# Designing a minibinder against a Stage 0 sporulation protein A homolog

## The target and its site

The target was a Stage 0 sporulation protein A homolog from Clostridiaceae, a response regulator of the family that controls entry into sporulation.

Target sequence: MSVILIIEDEEPIRELIKLNLDMVGYEILEACDGDEALHYINNHKIDLALLDIMLPKQDGYQLLPQILKKNIPTIMLTAKDGLKDKVKGLDMGADDYITKPFEAVELLARIKSVLRRSEKEKIKVRMDDIEICLEEWKVLKDGKEMDLTYKEFDLLRLLIENKGTAMSRERLLELVWGYEFEGNTRTVDMHIQRLRNKLGTDKIKTIYKVGYRMEG

The binder was a 94-residue minibinder, with two long helices joined by a loop doing the work at the interface.

Starting binder sequence: DEEDLLIIRMAINALTTLILYLRRDFRDDDDYGRYHDDDPDDDRPYRRRRIRRVRRFARRLIELIKKYLSEDQWEPVIEVLKEEVEKTIEELEE

Predicted structure:
Amino acid sequence: MSVILIIEDEEPIRELIKLNLDMVGYEILEACDGDEALHYINNHKIDLALLDIMLPKQDGYQLLPQILKKNIPTIMLTAKDGLKDKVKGLDMGADDYITKPFEAVELLARIKSVLRRSEKEKIKVRMDDIEICLEEWKVLKDGKEMDLTYKEFDLLRLLIENKGTAMSRERLLELVWGYEFEGNTRTVDMHIQRLRNKLGTDKIKTIYKVGYRMEG
Amino acid sequence: DEEDLLIIRMAINALTTLILYLRRDFRDDDDYGRYHDDDPDDDRPYRRRRIRRVRRFARRLIELIKKYLSEDQWEPVIEVLKEEVEKTIEELEE
Repeated sequence: MSVILIIEDEEPIRELIKLNLDMVGYEILEACDGDEALHYINNHKIDLALLDIMLPKQDGYQLLPQILKKNIPTIMLTAKDGLKDKVKGLDMGADDYITKPFEAVELLARIKSVLRRSEKEKIKVRMDDIEICLEEWKVLKDGKEMDLTYKEFDLLRLLIENKGTAMSRERLLELVWGYEFEGNTRTVDMHIQRLRNKLGTDKIKTIYKVGYRMEG
Repeated sequence: DEEDLLIIRMAINALTTLILYLRRDFRDDDDYGRYHDDDPDDDRPYRRRRIRRVRRFARRLIELIKKYLSEDQWEPVIEVLKEEVEKTIEELEE
């Protein structure tokens, strides 16, 4: 579950972007100027920023270094289609750019690509005798690859990415099976039980009346 | 006026995204096969989910368009959007 900060002063454009991102399950924070954006990057975990170059009272190029200093991958939104502006943003360290008006399919694809690249450091998470290789979609127990289904791995991944925070059954169902899945939250419970059994772990906690949380 | 045109173009692009997303049929060969279906021979629940998602997105998009544009600007855009939504739903019901 990735948190995306939209930094865009034109409310209609910002709300349209939010609508498209919400459709695919991103968590969204919105800033209409640089001060709000700096507040969010200093006080929230943000996985990607969409930064409009044309912000009130300040150039988006002035804000970009401060966002990048927090190691937040950034896609520039620009009304300017000149090569000069593209090169300038990329030379300053932006991860990508897109010109307005843009196709939502293109925006979604670029976000997915940048998020995938920002995970380029292979993070191996250890949980007792279990090693979780997030980028490879593998789980090893005592060095041997475990047989997890894609849904089981995806559920485990979400719990690890949100370690310490309880995830509701409804949210897990949405994120793993999608908005269109008409099953009930019992599906989540069944997969959690399978996951506990396969991993042999007590780190996946049931939080009464809330959902599930990864400890540790 | 140029800002209004930008809003209209982005709204139409958002609908196009919805149509493309839903037409791809994301039962997507996600390889570990399908989630265990209660009735594998009945695709009616699958079609109903897709139709509901189309309707929900269209409603939210129409609300946004009406919020930011004047009636003479949004009326023709919404008529086009409604026609595309109805066309998409008919195709999904086939």

The site on the target combines two kinds of surface. Acidic residues E10, E11, E15 and D22 lie beside a greasy strip made by I13, L16, L19 and M23. Next to these, the segment from K100 to K112 adds P101, F102, A104, V105 and L108.

In the starting model, the binder's helix 1 set L6, I7 and M10 against the target's P12, I13, P101 and F102, while T17 reached A104 and V105. Helix 2 placed F57, L61 and L64 along L19 and its neighbors, with K67 and Y68 at E11 and E15. The binder's E3 sat close to the target's E10, two like charges together.

The structures and the rankings below are all computed estimates, and only experiments could confirm them.

## Step 1: Y32K + L64A

This step joined a loop mutation, Y32K, to a helix 2 mutation, L64A. The pair ranked lower than the starting design, which stayed as the baseline. L64 had packed against the target's E15, L16 and L19, and Y32 against Y150 and K151. The variant gave no dependable model, so its new contacts are unknown. Alanine is much smaller than leucine and probably filled the greasy strip less well, though Y32K may have contributed.

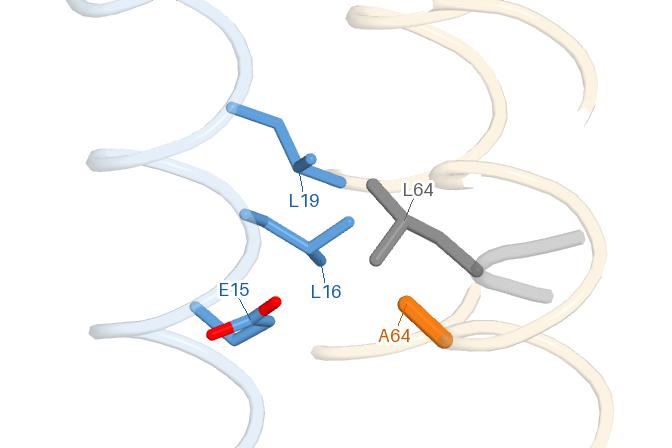
Close-up of L64A near the target's E15, L16 and L19, with the old side chain gray, the new one orange and the target's residues blue. Dashes in these pictures mark polar contacts in a single prediction; the text goes by what most predictions agree on, which may be fewer bonds.

## Step 2: Y21H + Y32F + Y68F

Three tyrosines changed here: Y21 in helix 1, Y32 in the loop and Y68 in helix 2. Together the mutations were predicted to be harmful, and the baseline was kept. Y21 had packed on the target's M23, and Y68 had hydrogen-bonded to E11 and E15 while resting on P12. The new contacts could not be modelled reliably. Phenylalanine keeps the ring of tyrosine but lacks its hydroxyl, so Y68F probably gave up the hydrogen bonds to the two acids. How much each mutation cost cannot be separated.

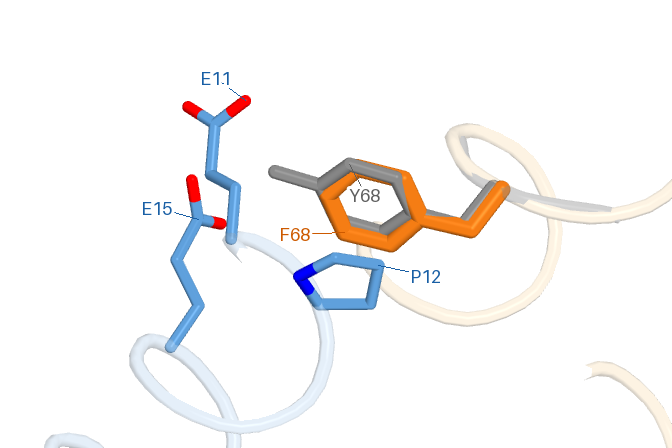
Close-up of Y68F, laid onto the earlier design's pose, near the target's E11, P12 and E15.

## Step 3: R50K + R53N + L64V

All three mutations fell in helix 2. The set was predicted to be harmless, ranking about level with the baseline, which did not change. R50 had no steady contact with the target, R53 hydrogen-bonded to the backbone of M23, and L64 packed on E15, L16 and L19. Again the model of the variant was too uncertain to read. Valine is smaller than leucine but still greasy, which may be why this exchange was tolerated.

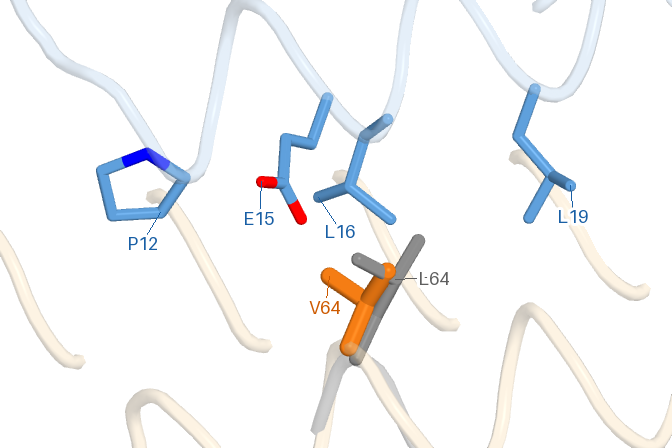
Close-up of L64V near the target's P12, E15, L16 and L19.

## Step 4: E3K + R9E + A14S

This step changed three helix 1 positions, reversing the charge at two of them. The set ranked higher and became the new baseline. K3 replaced a glutamate that had sat near the target's E10, though it only grazed E10 and P12 in the model. E9 still packed on P101, as R9 had. S14 gained a hydrogen bond to N20, which A14 had scarcely met. Removing the like charge beside E10 probably helped, but the three mutations were never tested apart.

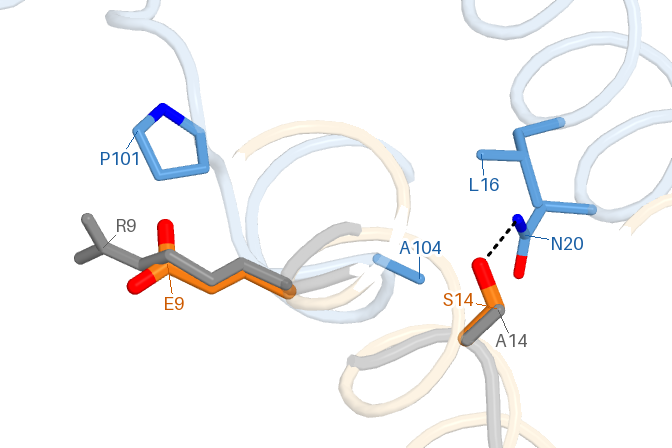
Close-up of A14S and R9E near the target's L16, N20, P101 and A104.

## Step 5: T17A + R53M

Here T17A in helix 1 was paired with R53M in helix 2. The change was predicted to be neutral, so the baseline from step 4 stood. A17 packed on the target's A104 and V105, where T17 had met only A104. M53 lost the hydrogen bond to the backbone of M23 and kept just a faint touch. The pose also shifted. The small gain and the small loss may have offset each other.

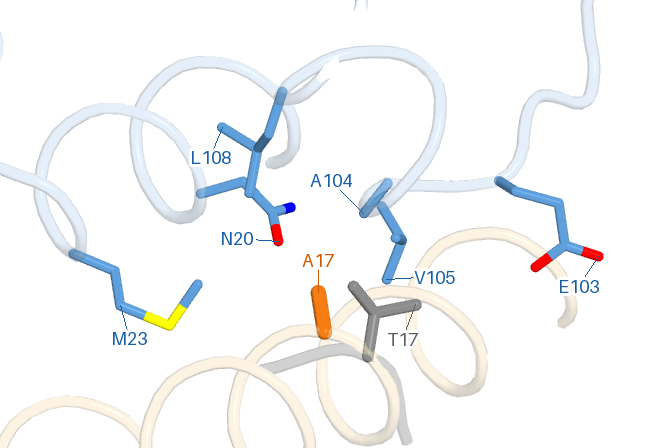
Close-up of T17A near the target's N20, M23, E103, A104, V105 and L108.

## Step 6: L6Y + I7A

Two neighboring helix 1 residues changed together. This pair was predicted to destabilize the complex strongly, ranking far lower, and was dropped. L6 had packed on the target's I13, K100 and P101, and I7 on P12. No trustworthy pose came out for the variant. The likely reason is poorer greasy packing, since alanine is small and tyrosine is bulkier and more polar than leucine, but the two effects cannot be divided.

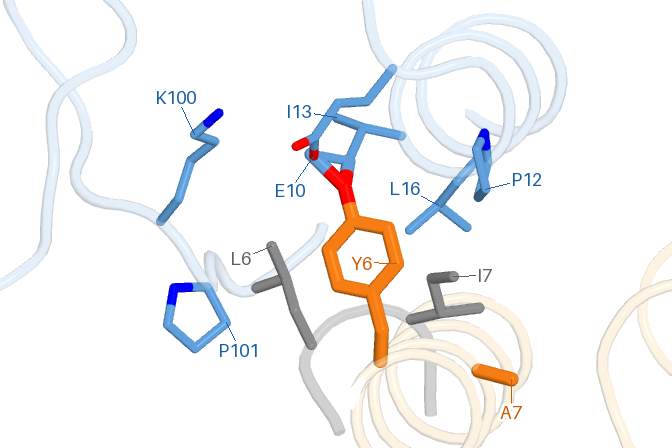
Close-up of L6Y and I7A near the target's E10, P12, I13, L16, K100 and P101.

## Step 7: N13S + L64I

This step put N13S in helix 1 and L64I in helix 2. The pair was predicted to be helpful and was carried forward as the new baseline. N13 had hydrogen-bonded to the backbone of the target's F102; S13 bonded instead to E103 and to the backbone of A104. I64 packed on E15, L16 and L19, adding L19 to what L64 had touched in the previous baseline. T17 gained a hydrogen bond to the backbone of V105, while K67 lost its salt bridge with E11. Isoleucine kept a large greasy side chain at position 64, which suits this strip, but the gain belongs to the pair.

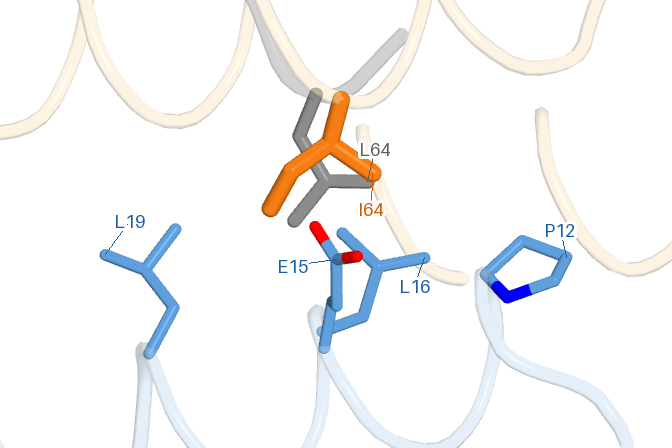
Close-up of L64I, with the old binder laid onto the new pose, near the target's P12, E15, L16 and L19.

## Step 8: L18A + D29F + Y35R + R50L

Four mutations came together: L18A in helix 1, D29F and Y35R in the loop, and R50L in helix 2. The set ranked higher and became the baseline. Its contacts say little about why. A18 still packed on the target's M23, as L18 had, and the other three positions had no steady contact before or after. The pose shifted and L22 came to pack on M23, which may have helped a little.

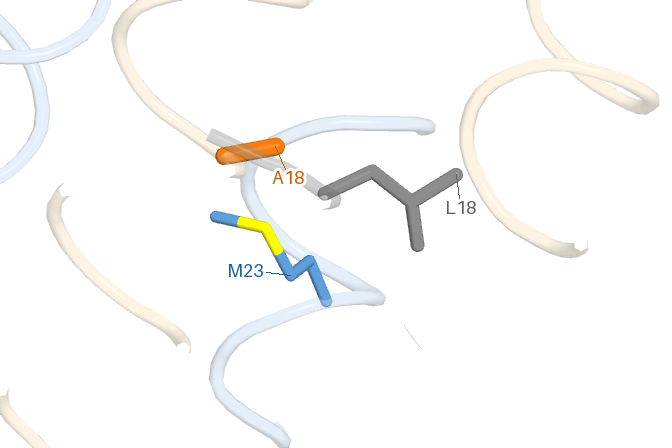
Close-up of L18A near the target's M23.

## Step 9: R34N + R53K

The loop mutation R34N was combined with R53K in helix 2. The pair was predicted to make no real difference, and the baseline stayed put. Position 34 made no steady contact with either side chain. R53 had only brushed the target's M23, and K53 lost even that. With so little contact at stake, a flat result is unsurprising.

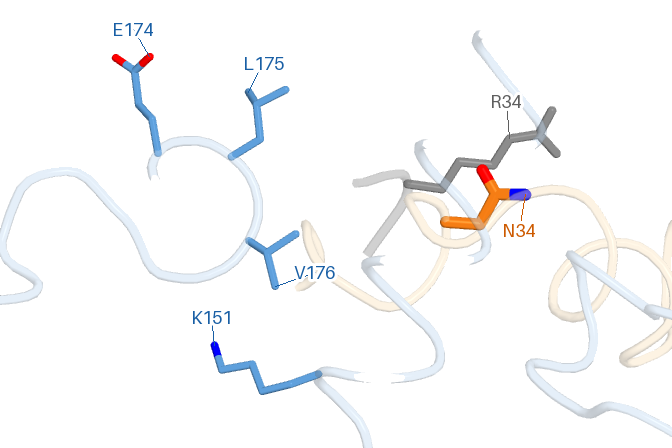
Close-up of R34N near the target's K151, E174, L175 and V176.

## Step 10: L50E + R53V + R56A

Three helix 2 residues changed. The set ranked lower and was not kept. Positions 50 and 56 had no steady contact before or after, and V53 lost the faint touch on the target's M23. As the pose moved, L22 let go of M23 while F57 gained packing on N20. These modest exchanges do not clearly explain the drop.

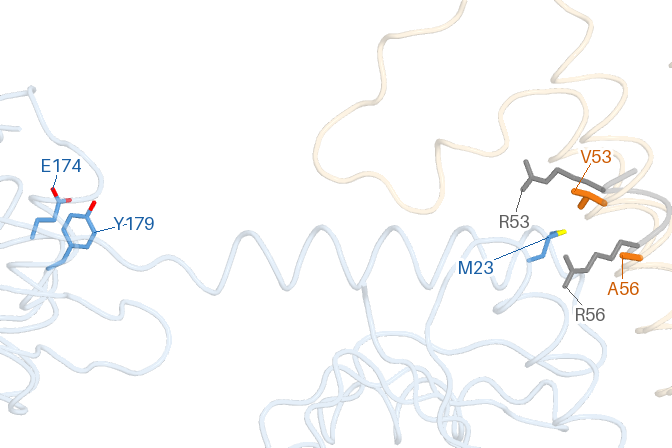
Close-up of R53V and R56A near the target's M23, E174 and Y179.

## Step 11: E2Y + Y32L

This step changed E2, near the start of helix 1, and Y32 in the loop. The mutations were predicted to be harmless, with no advantage over the baseline, which was retained. Neither position had a steady contact with the target in either version, which fits the unchanged ranking.

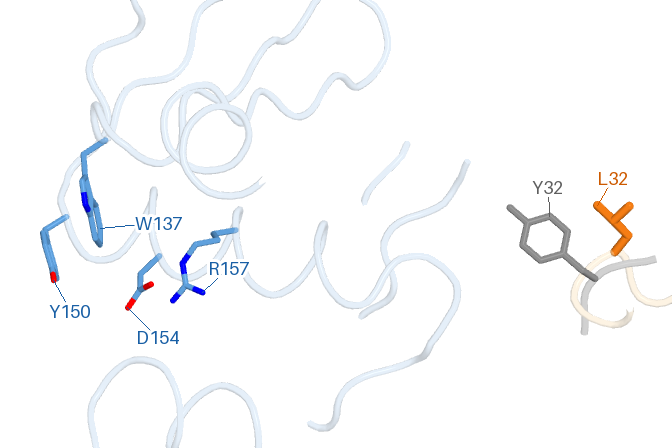
Close-up of Y32L near the target's W137, Y150, D154 and R157.

## Step 12: A18M + Y32W + R53K

Mutations in helix 1, the loop and helix 2 were combined. The result was about even with the baseline, which again stayed. M18 packed on the target's M23, as A18 had. W32 gained both packing on M23 and a hydrogen bond to its backbone, and D28 came to pack on K112. Against that, K53 lost its slight touch on M23, and L22 lost its packing there. New contacts around M23 may simply have replaced old ones.

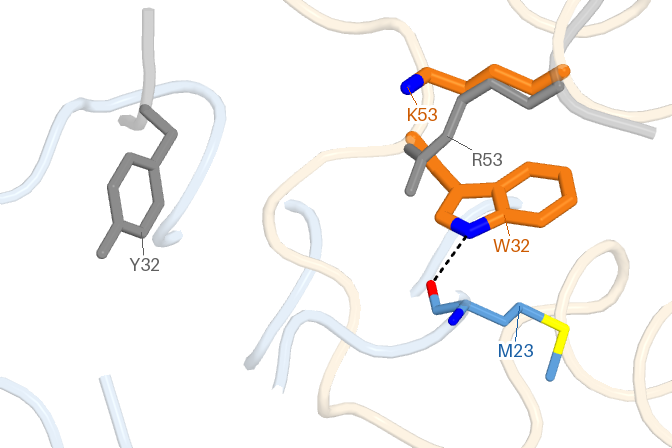
Close-up of Y32W and R53K, with the old binder laid onto the new pose, near the target's M23.

## Step 13: T17K + Y68H

This step paired T17K in helix 1 with Y68H in helix 2. The pair was predicted to be severely harmful, ranking far lower, and was set aside. K17 still packed on the target's A104 and V105 but lost the hydrogen bond to the backbone of V105. H68 kept a hydrogen bond to E15 but not the one to E11, although K67 gained a salt bridge with E11. A long, charged lysine probably suits the nonpolar A104 and V105 poorly; the share owed to Y68H is unknown.

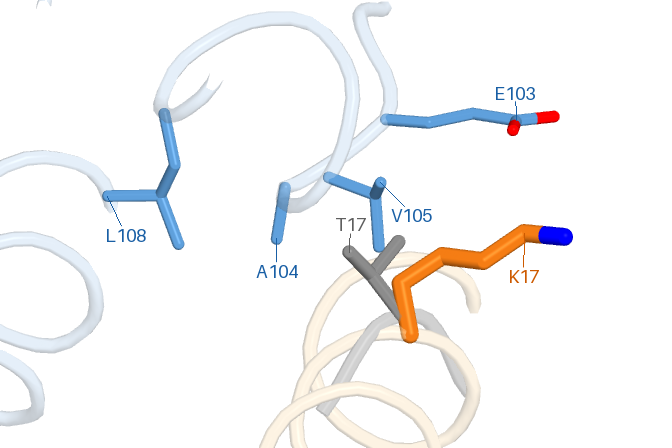
Close-up of T17K near the target's E103, A104, V105 and L108.

## Step 14: T17A + L61V

T17A returned, this time with L61V in helix 2. The pair was predicted to stabilize the complex and became the new baseline. A17 only grazed the target's A104 and V105, and V61 packed on L16 where L61 had packed on L19. In the shifted pose, F26 packed on V105 and L108, and the backbone of D28 hydrogen-bonded to K112. A18 and L22 lost M23, and Y21 lost L108. The new loop contacts may have outweighed those losses. T17A was neutral beside R53M in step 5, so it cannot take the credit alone.

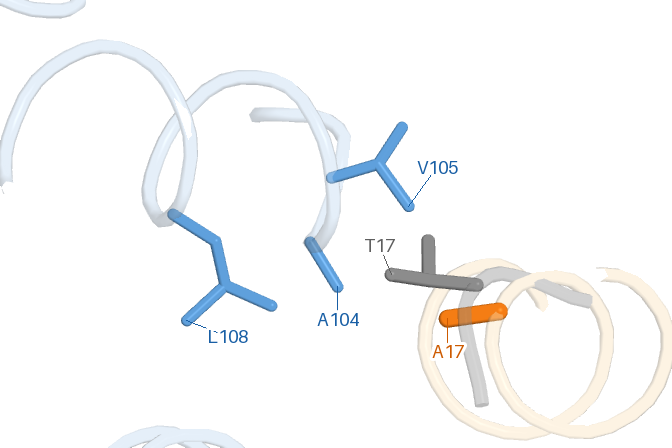
Close-up of T17A near the target's A104, V105 and L108.

## Step 15: V54I + Y68L

Both mutations lay in helix 2. They were predicted to be strongly harmful, and the baseline from step 14 remained. I54 lost a faint touch on the target's M23. L68 packed on P12 but lost the hydrogen bonds to E11 and E15, which a leucine side chain cannot make. The loop contacts of F26 and D28 also disappeared, while A11, S14 and A17 gained contacts with L16, N20 and A104. Losing the polar link to the two acids is a likely part of the cost.

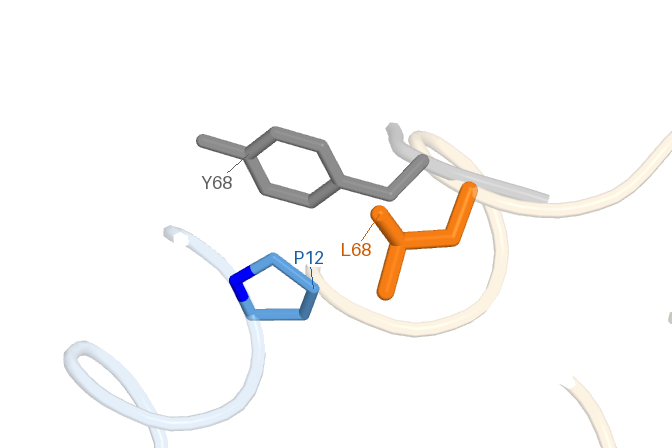
Close-up of Y68L, with the old binder laid onto the new pose, near the target's P12.

## The final design

The best design overall was the one from step 14, which ranked far higher than the start.

Final binder sequence: DEKDLLIIEMAISSLTAAILYLRRDFRDFDDYGRRHDDDPDDDRPYRRRLIRRVRRFARRVIEIIKKYLSEDQWEPVIEVLKEEVEKTIEELEE

Its modelled interface is confident. K3 now forms a salt bridge with the target's E10, and F29, which had no steady contact when introduced, packs on V24, L108 and K112.

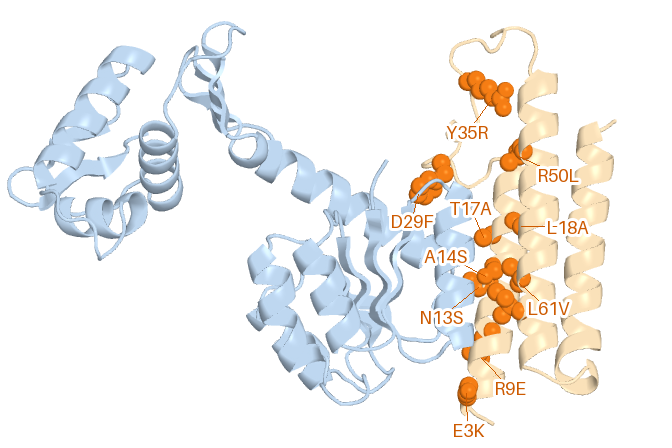
The whole final complex, with the target pale blue, the binder pale orange and the side chains that differ from the start shown as orange spheres.

## What this target wants from a binder

The predictions favor a greasy core flanked by polar groups that answer the target's acids. In helix 1, L6 and I7 cover P12, I13 and P101; their one joint replacement ranked far lower, so large aliphatic side chains look worth keeping there. In helix 2, position 64 faces L16 and L19. Isoleucine appeared in a set that ranked higher, valine in a neutral one and alanine in one that ranked lower, which favors a branched or long aliphatic residue over a very small one.

Position 68 favors tyrosine, which can both pack on P12 and hydrogen-bond to E11 and E15. Phenylalanine, histidine and leucine all appeared in sets that ranked lower, though never alone. Near E10, lysine at position 3 is favored over glutamate, with the same caution about companions.

Beside A104 and V105, position 17 accepted a small alanine, while lysine came with a large drop. Serines at 13 and 14 offer hydrogen bonds to E103, the A104 backbone and N20, and loop residues F26, D28 and F29 can extend the contact to V105, L108 and K112.

Position 53 looks forgiving: asparagine, methionine and lysine all came in neutral sets, and only the set with valine ranked lower. Position 32 tolerated leucine and tryptophan, and its two poorer sets also changed contact residues elsewhere. What the predictions advise against is acid beside E10, charge against A104 and V105, and trading away the tyrosine at 68 or the greasy residues at 6 and 7.